# Nanobody substitutions against a bacterial gamma-glutamylcyclotransferase AIG2-like domain-containing protein

Target sequence: MRPELLFVYGTLRRGAGSRMHGLIARSGTFVGMATFQGLLYRIGTYPGAVASANPRHTVLGEIYRLRAPDFVFRRLDRYEGCGPGFGQDPEYARKRCPLTLASGEAVQAWIYLYIHHTEDLPLIPSGDFLHRSAR

Starting nanobody, numbered sequentially: QVQLQESGGGLVQAGGSLRLSCAASGIIISKKTMAWYRQTPGKQRERIAIIASDGDTYYVDSVKGRFTISRDDAKNTMYLQMNSLIPEDTAVYYCNLYQQDDYARESFWGRGTQVTVSS

Backbone model:
């Protein structure tokens, strides 16, 4: 069975304060740091990433290989307020996207992408939620 | 049981003003992220104003300078002051709140209030 990879860039990152990181850490193996080609926006105390066609736009995050992906995603979907059972205009959708590992290797991983418009949201210029220079 | 109740909509002539209210029960709105959305027939809901958990406010360009989002923690109520209304502001306006705990994010919506701006 092919392992499922998860990319986390926000509150689910190590050291970001969410208890749900513990679920990821118990149920998977840290693969490494990676970048997603996208822009990172701030919605109050939590972030949202959107894809970008510009390769200079990067979002920094962590990739985990999940041993029990169905179990983990059911809980992460609830944590993110999205997925098949949430038909009330969710902010995020879980999608498989190309990511770039620190080695330069391209991998496919699941990511929770922000799916509302961002016109009214401040950008996090660093692309790193844990290094938010502009508040 | 969380409930959001909008009020203050109605018919107003272009150039006029309305203040929408969103009264919340079953949750304390202080330090929550809340927003106003609007919807015209045949289109998806559009977020037009946010009051973030830290109190910062954000607006889409079409309402910036004319609309003001605010909240009164003592009354547990969010507001949208709408000035210089134009017919393009005609829509159903919805109150939205996101709540995050350790294990779930939940979205709560009001039923909406109609705003009609006549020329």
């Amino acid at each position: 069975m092919r392992p499922e990879l998860l990319f986390v860039y926000g509150t689910l990152r190590r050291g970001a304060g969410s208890r749900m990181h513990g679920l990821i850490a118990r149920s998977g193996t840290f693969v490494g740091m990676a970048t997603f080609q996208g822009l990172l926006y701030r919605i109050g105390t939590y972030p949202g990433a959107v894809a970008s066609a510009n390769p200079r736009h990067t979002v920094l995050g962590e990739i985990y290989r999940l041993r029990a992906p169905d179990f983990v995603f059911r809980r992460l979907d609830r944590y993110e307020g999205c997925g098949p059972g949430f038909g009330q205009d969710p902010e995020y959708a879980r999608k498989r996207c190309p990511l770039t590992l620190a080695s330069g290797e391209a991998v496919q991983a699941w990511i929770y992408l922000y799916i509302h418009h961002t016109e009214d949201l401040p950008l996090i210029p660093s692309g790193d939620f844990l290094h938010r220079s502009a508040r | 049981q969380v409930q959001l109740q909008e009020s203050g909509g109605g018919l107003v002539q272009a150039g006029g003003s309305l203040r929408l209210s969103c009264a919340a029960s079953g949750i304390i709105i202080s330090k929550k992220t809340m927003a106003w959305y609007r919807q015209t027939p045949g289109k998806q809901r559009e977020r037009i104003a946010i009051i973030a958990s830290d109190g910062d406010t954000y607006y889409v360009d079409s309402v910036k300078g004319r609309f003001t989002i605010s909240r009164d923690d003592a009354k547990n109520t969010m507001y949208l002051q709408m000035n210089s209304l134009i017919p393009e502001d005609t829509a159903v306006y919805y109150c939205n709140l996101y709540q995050q705990d350790d294990y779930a994010r939940e979205s709560f919506w009001g039923r909406g209030t109609q705003v009609t701006v006549s020329s």

Every structure and every effect on binding described here is computed rather than measured.

## 1. T33S

T33S removes a methyl group from nanobody Thr33, a CDR1 residue that grazes target Ile43 and Tyr46. The variant is predicted to bind about as well as the starting design, which remains the reference, meaning the best design so far. Ser33 still brushes Tyr46, and the methyl group appears to contribute little.

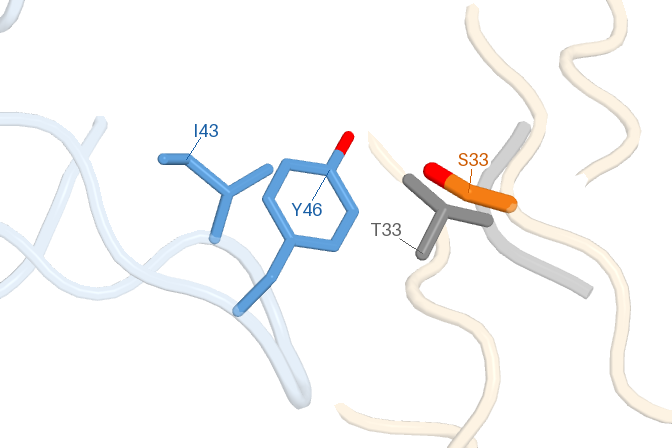
T33S beside target Ile43 and Tyr46, with the old side chain gray, the new one orange and target residues blue. Throughout, dashed lines are the polar contacts of just the one model drawn; only those that persist from model to model count as bonds in the text.

## 2. Y98H+D102Y

Both substitutions fall in CDR3, where Tyr98 hydrogen-bonds to the backbone of target Asp89 and rests against Glu91, and Asp102 forms a salt bridge with target Arg19. Together they are predicted to diminish binding sharply. The variant cannot be placed reliably on the target, and the two effects cannot be separated.

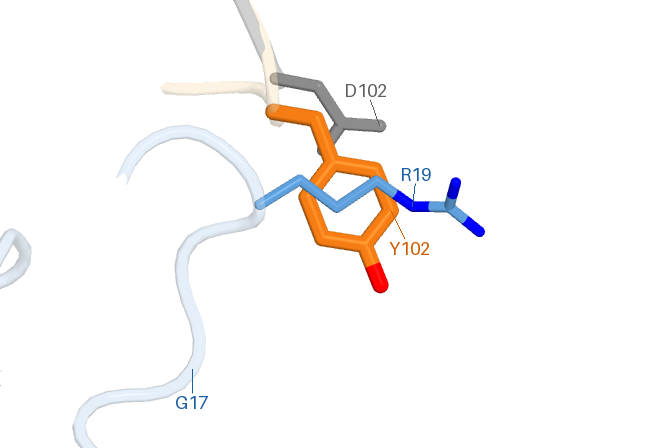
D102Y with target Gly17 and Arg19.

## 3. Y58E+S107T

In CDR2, Tyr58 lies against target Asp120 and Pro122, while Ser107 in CDR3 has no consistent partner. With Y58E+S107T, the nanobody is predicted to bind much worse, and its position becomes uncertain. Replacing an aromatic ring with a carboxylate near Asp120 could trade packing for repulsion, although S107T may also contribute.

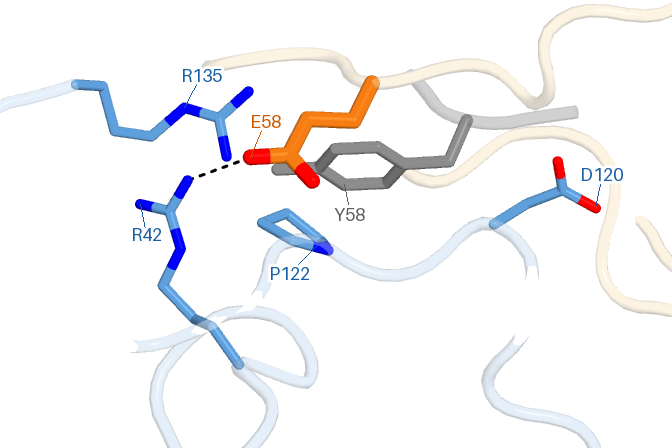
Y58E with target Arg42, Asp120 and Pro122.

## 4. R105M

Arg105 in CDR3 hydrogen-bonds to target Tyr46, lies against Tyr46 and Glu80, and forms a salt bridge with Glu91, while its backbone pairs with that of target Arg78 and Tyr79. R105M is predicted to diminish binding greatly. No dependable complex emerges, but methionine, though long, lacks the charge and hydrogen-bond donors that probably suit this acidic patch.

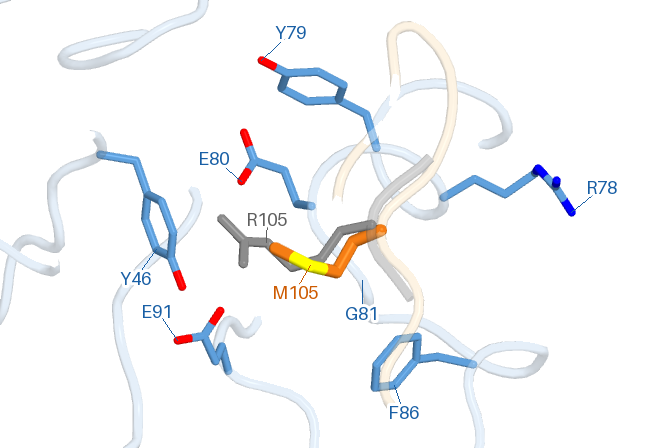
R105M with target Tyr46, Glu80 and Glu91.

## 5. D56Y+Y103T

This pair replaces Asp56 in CDR2, which forms a salt bridge with target Arg42, and Tyr103 in CDR3, which contacts target Met20 and shares a backbone hydrogen bond with Tyr79. The variant is predicted to bind far worse. Its contacts are unresolved, and the lost charge, the lost ring or both could be responsible.

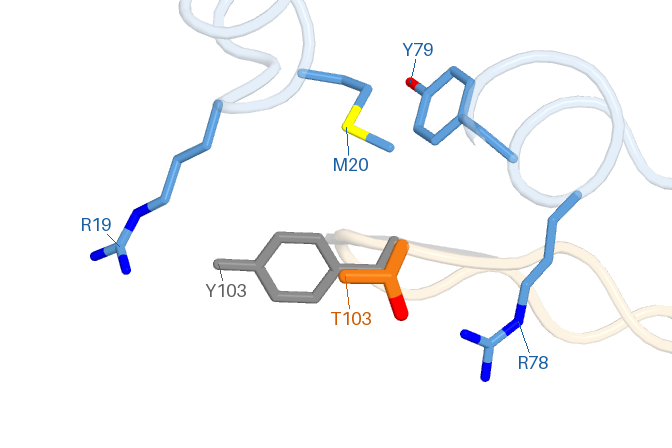
Y103T with target Met20 and Tyr79.

## 6. D102G

D102G removes the CDR3 side chain that pairs with target Arg19. Predicted binding is essentially unchanged, and the reference stands. Gly102 only skims target Arg19, Met20 and Tyr79, while nanobody Arg105 gains contact with target Gly81. The salt bridge therefore seems dispensable.

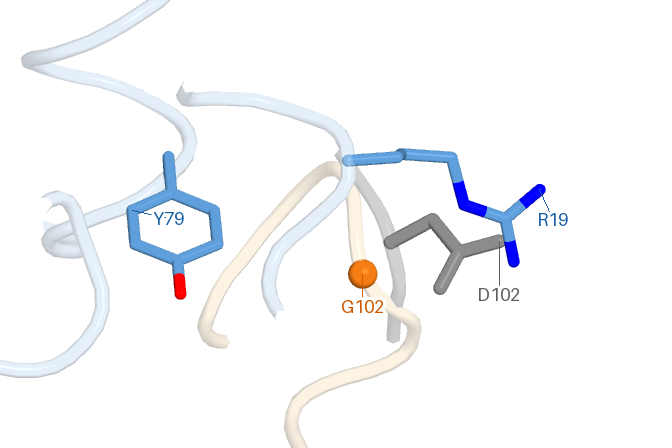
D102G with target Arg19 and Tyr79.

## 7. Y103A

Here alanine replaces Tyr103, the CDR3 residue that meets target Met20 and the Tyr79 backbone. The variant is predicted to bind worse, with no well-defined placement. Because alanine can still form backbone hydrogen bonds, lost ring packing is the likelier cause.

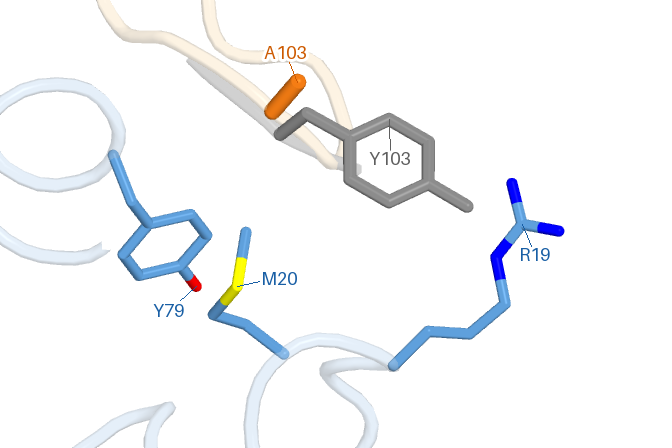
Y103A with target Arg19, Met20 and Tyr79.

## 8. Y98R+A104G

In CDR3, arginine replaces Tyr98, beside target Asp89 and Glu91, and glycine replaces Ala104, which leans on target Arg78. The combination is predicted to diminish binding severely and yields no trustworthy geometry. Arginine may fit poorly despite its acidic neighbours, or glycine may loosen the loop.

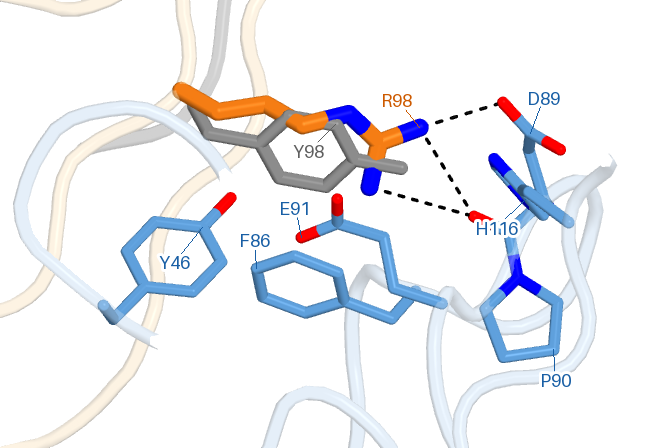
Y98R with target Tyr46, Asp89 and Glu91.

## 9. D102N

D102N keeps the shape of CDR3 Asp102 but removes the charge facing target Arg19. The nanobody is predicted to bind much as before, so the substitution is not retained. Asn102 still lies against Arg19, and nanobody Arg105 again reaches target Gly81. As with glycine, the charge appears unnecessary, perhaps because water competes for such ion pairs.

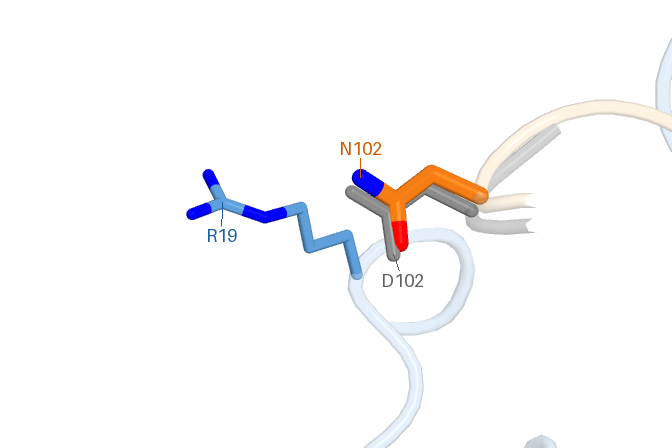
D102N with target Arg19.

## 10. R105V

Valine now replaces Arg105, the CDR3 partner of target Tyr46, Glu80 and Glu91. This variant is predicted to bind far worse and settles into no clear orientation. With both a long and a short hydrophobic replacement disfavored, the site probably needs arginine's combination of reach and polarity.

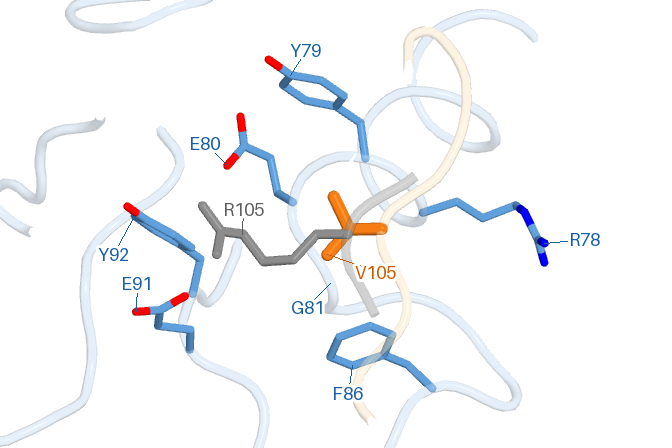
R105V with target Tyr79, Glu80 and Glu91.

## 11. Y59W

Y59W enlarges a CDR2 residue that makes only glancing contact with target Asp120. It is predicted to leave binding about the same, and the starting design remains the reference. Trp59 is just as marginal a contact, suggesting that the larger ring finds little extra surface.

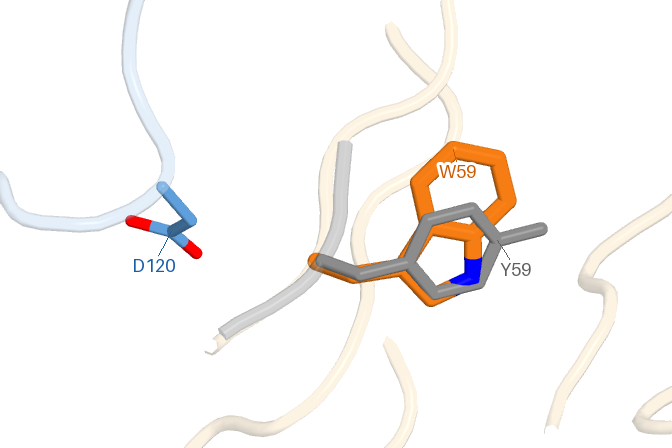
Y59W with target Asp120.

## 12. Y98I

Y98I removes the CDR3 tyrosine that hydrogen-bonds to the backbone of target Asp89 and contacts Glu91. The substitution is predicted to boost binding greatly, and this variant becomes the reference.

Ile98 merely brushes target Glu91. Elsewhere, nanobody Tyr58 gains a hydrogen bond to the backbone of target Gly44, and nanobody Arg105 meets target Gly81, as it also does in the neutral Asp102 variants. The contacts of Ile98 do not explain the gain. Possibly a compact, nonpolar side chain lets the surrounding interface seat better.

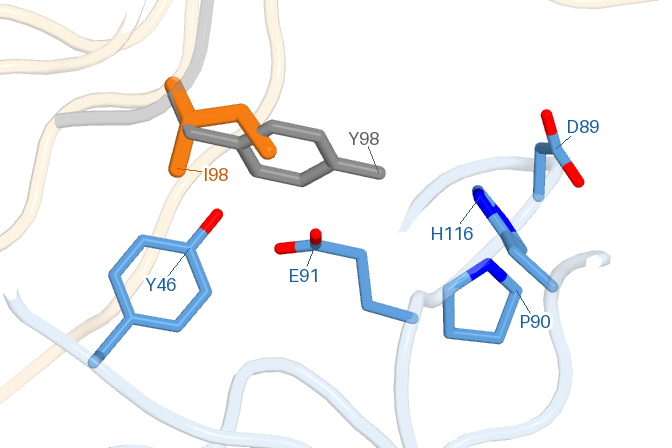
Y98I with target Tyr46, Asp89 and Glu91.

## 13. I50R+D54Y

In the Y98I reference, CDR2 Ile50 lightly touches target Asp120 and Leu121, and CDR2 Asp54 rests on target Thr45. Adding I50R+D54Y is predicted to diminish binding sharply.

Arg50 hydrogen-bonds to the Asp120 backbone and lies against Leu121, and CDR3 gains some contacts, but Tyr54 finds no stable partner. Meanwhile nanobody Ser53, Asp56 and Tyr58 lose their polar links to target Thr45, Arg42 and Gly44, respectively. One or both bulky replacements probably displace CDR2, at a cost the new contacts do not repay.

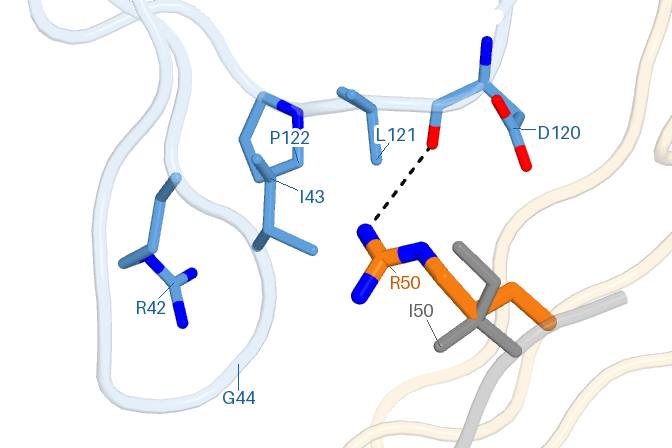
I50R with target Arg42, Asp120 and Leu121.

## 14. Q100D

Gln100 in CDR3 lies against target Tyr79 and hydrogen-bonds to its backbone. The Q100D variant is predicted to bind much worse than the reference, and its contacts cannot be assigned. Aspartate is shorter, lacks the amide's hydrogen-bond donor and brings negative charge toward an acidic region, any of which might matter.

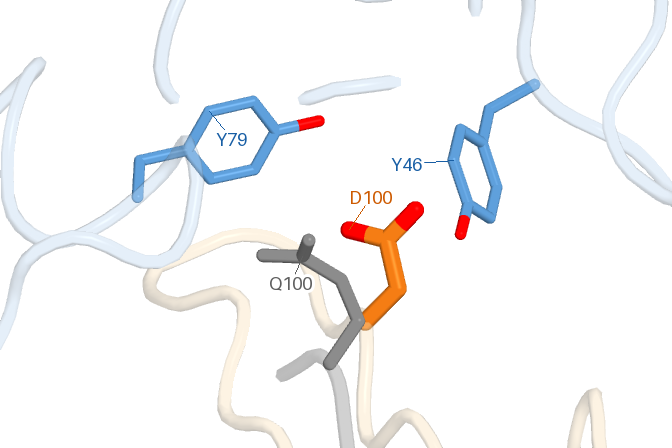
Q100D with target Tyr46 and Tyr79.

## 15. A52M+S53N

In CDR2, Ala52 scarcely reaches target Gly44, and Ser53 hydrogen-bonds to target Thr45. A52M+S53N is predicted to boost binding, and both substitutions join Y98I in the reference.

Met52 nestles against target Arg42, Ile43 and Pro122, while Asn53 hydrogen-bonds to target Arg42 and contacts Gly44 and Thr45. In the nanobody framework, Arg45 gains polar links to target Gln88 and Asp89, and Arg47 meets target Leu121. Hydrogen bonds are lost from nanobody Tyr58 to target Arg42 and Gly44, and from nanobody Arg105 to target Tyr46. Fuller packing plausibly outweighs these losses, though neither substitution can be credited alone.

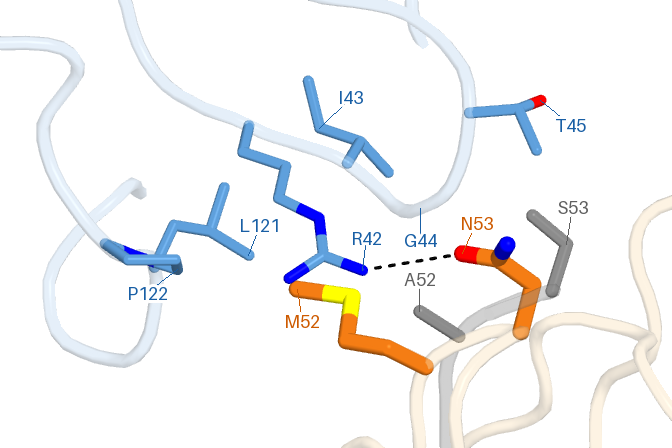
A52M+S53N with target Arg42, Ile43, Gly44, Thr45 and Pro122.

## The best design and what the target favors

The best design, A52M+S53N+Y98I, has a confidently modelled interface and is predicted to bind far better than the starting nanobody.

Final sequence: QVQLQESGGGLVQAGGSLRLSCAASGIIISKKTMAWYRQTPGKQRERIAIIMNDGDTYYVDSVKGRFTISRDDAKNTMYLQMNSLIPEDTAVYYCNLIQQDDYARESFWGRGTQVTVSS

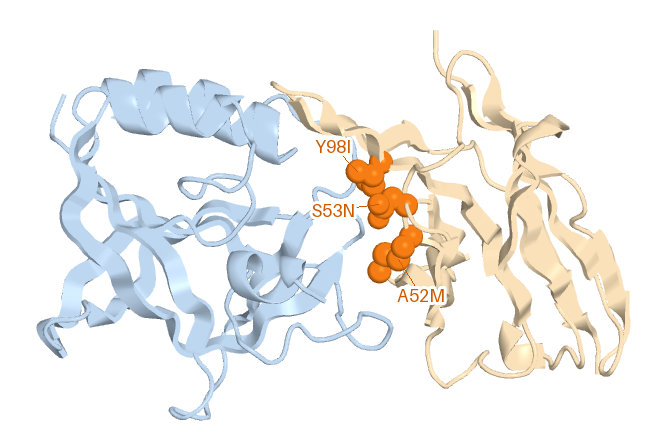
The final complex, with the target pale blue, the nanobody pale orange and the substituted side chains as orange spheres.

In CDR3, the predictions favor arginine at 105 beside target Tyr46 and Glu80, glutamine at 100 against target Tyr79, and a tyrosine ring at 103 on target Met20. At 98 they prefer compact, nonpolar isoleucine, which in the final complex rests on target Tyr46. Nanobody positions 33, 59 and 102 tolerate the single substitutions tried.

In CDR2, they favor methionine at 52 together with asparagine at 53, covering target Arg42 to Thr45. Evidence from paired substitutions also suggests keeping nanobody Asp54 and Asp56 opposite target Arg42, and nanobody Ile50 and Tyr58 against target Leu121 and Pro122. Framework Tyr37, Arg45 and Arg47 add polar contacts to target His116, Asp89 and Asp120, respectively, although their importance is untested.

The predictions argue against hydrophobic replacements at nanobody position 105, aspartate at 100, small residues at 103, and arginine at 50 combined with tyrosine at 54.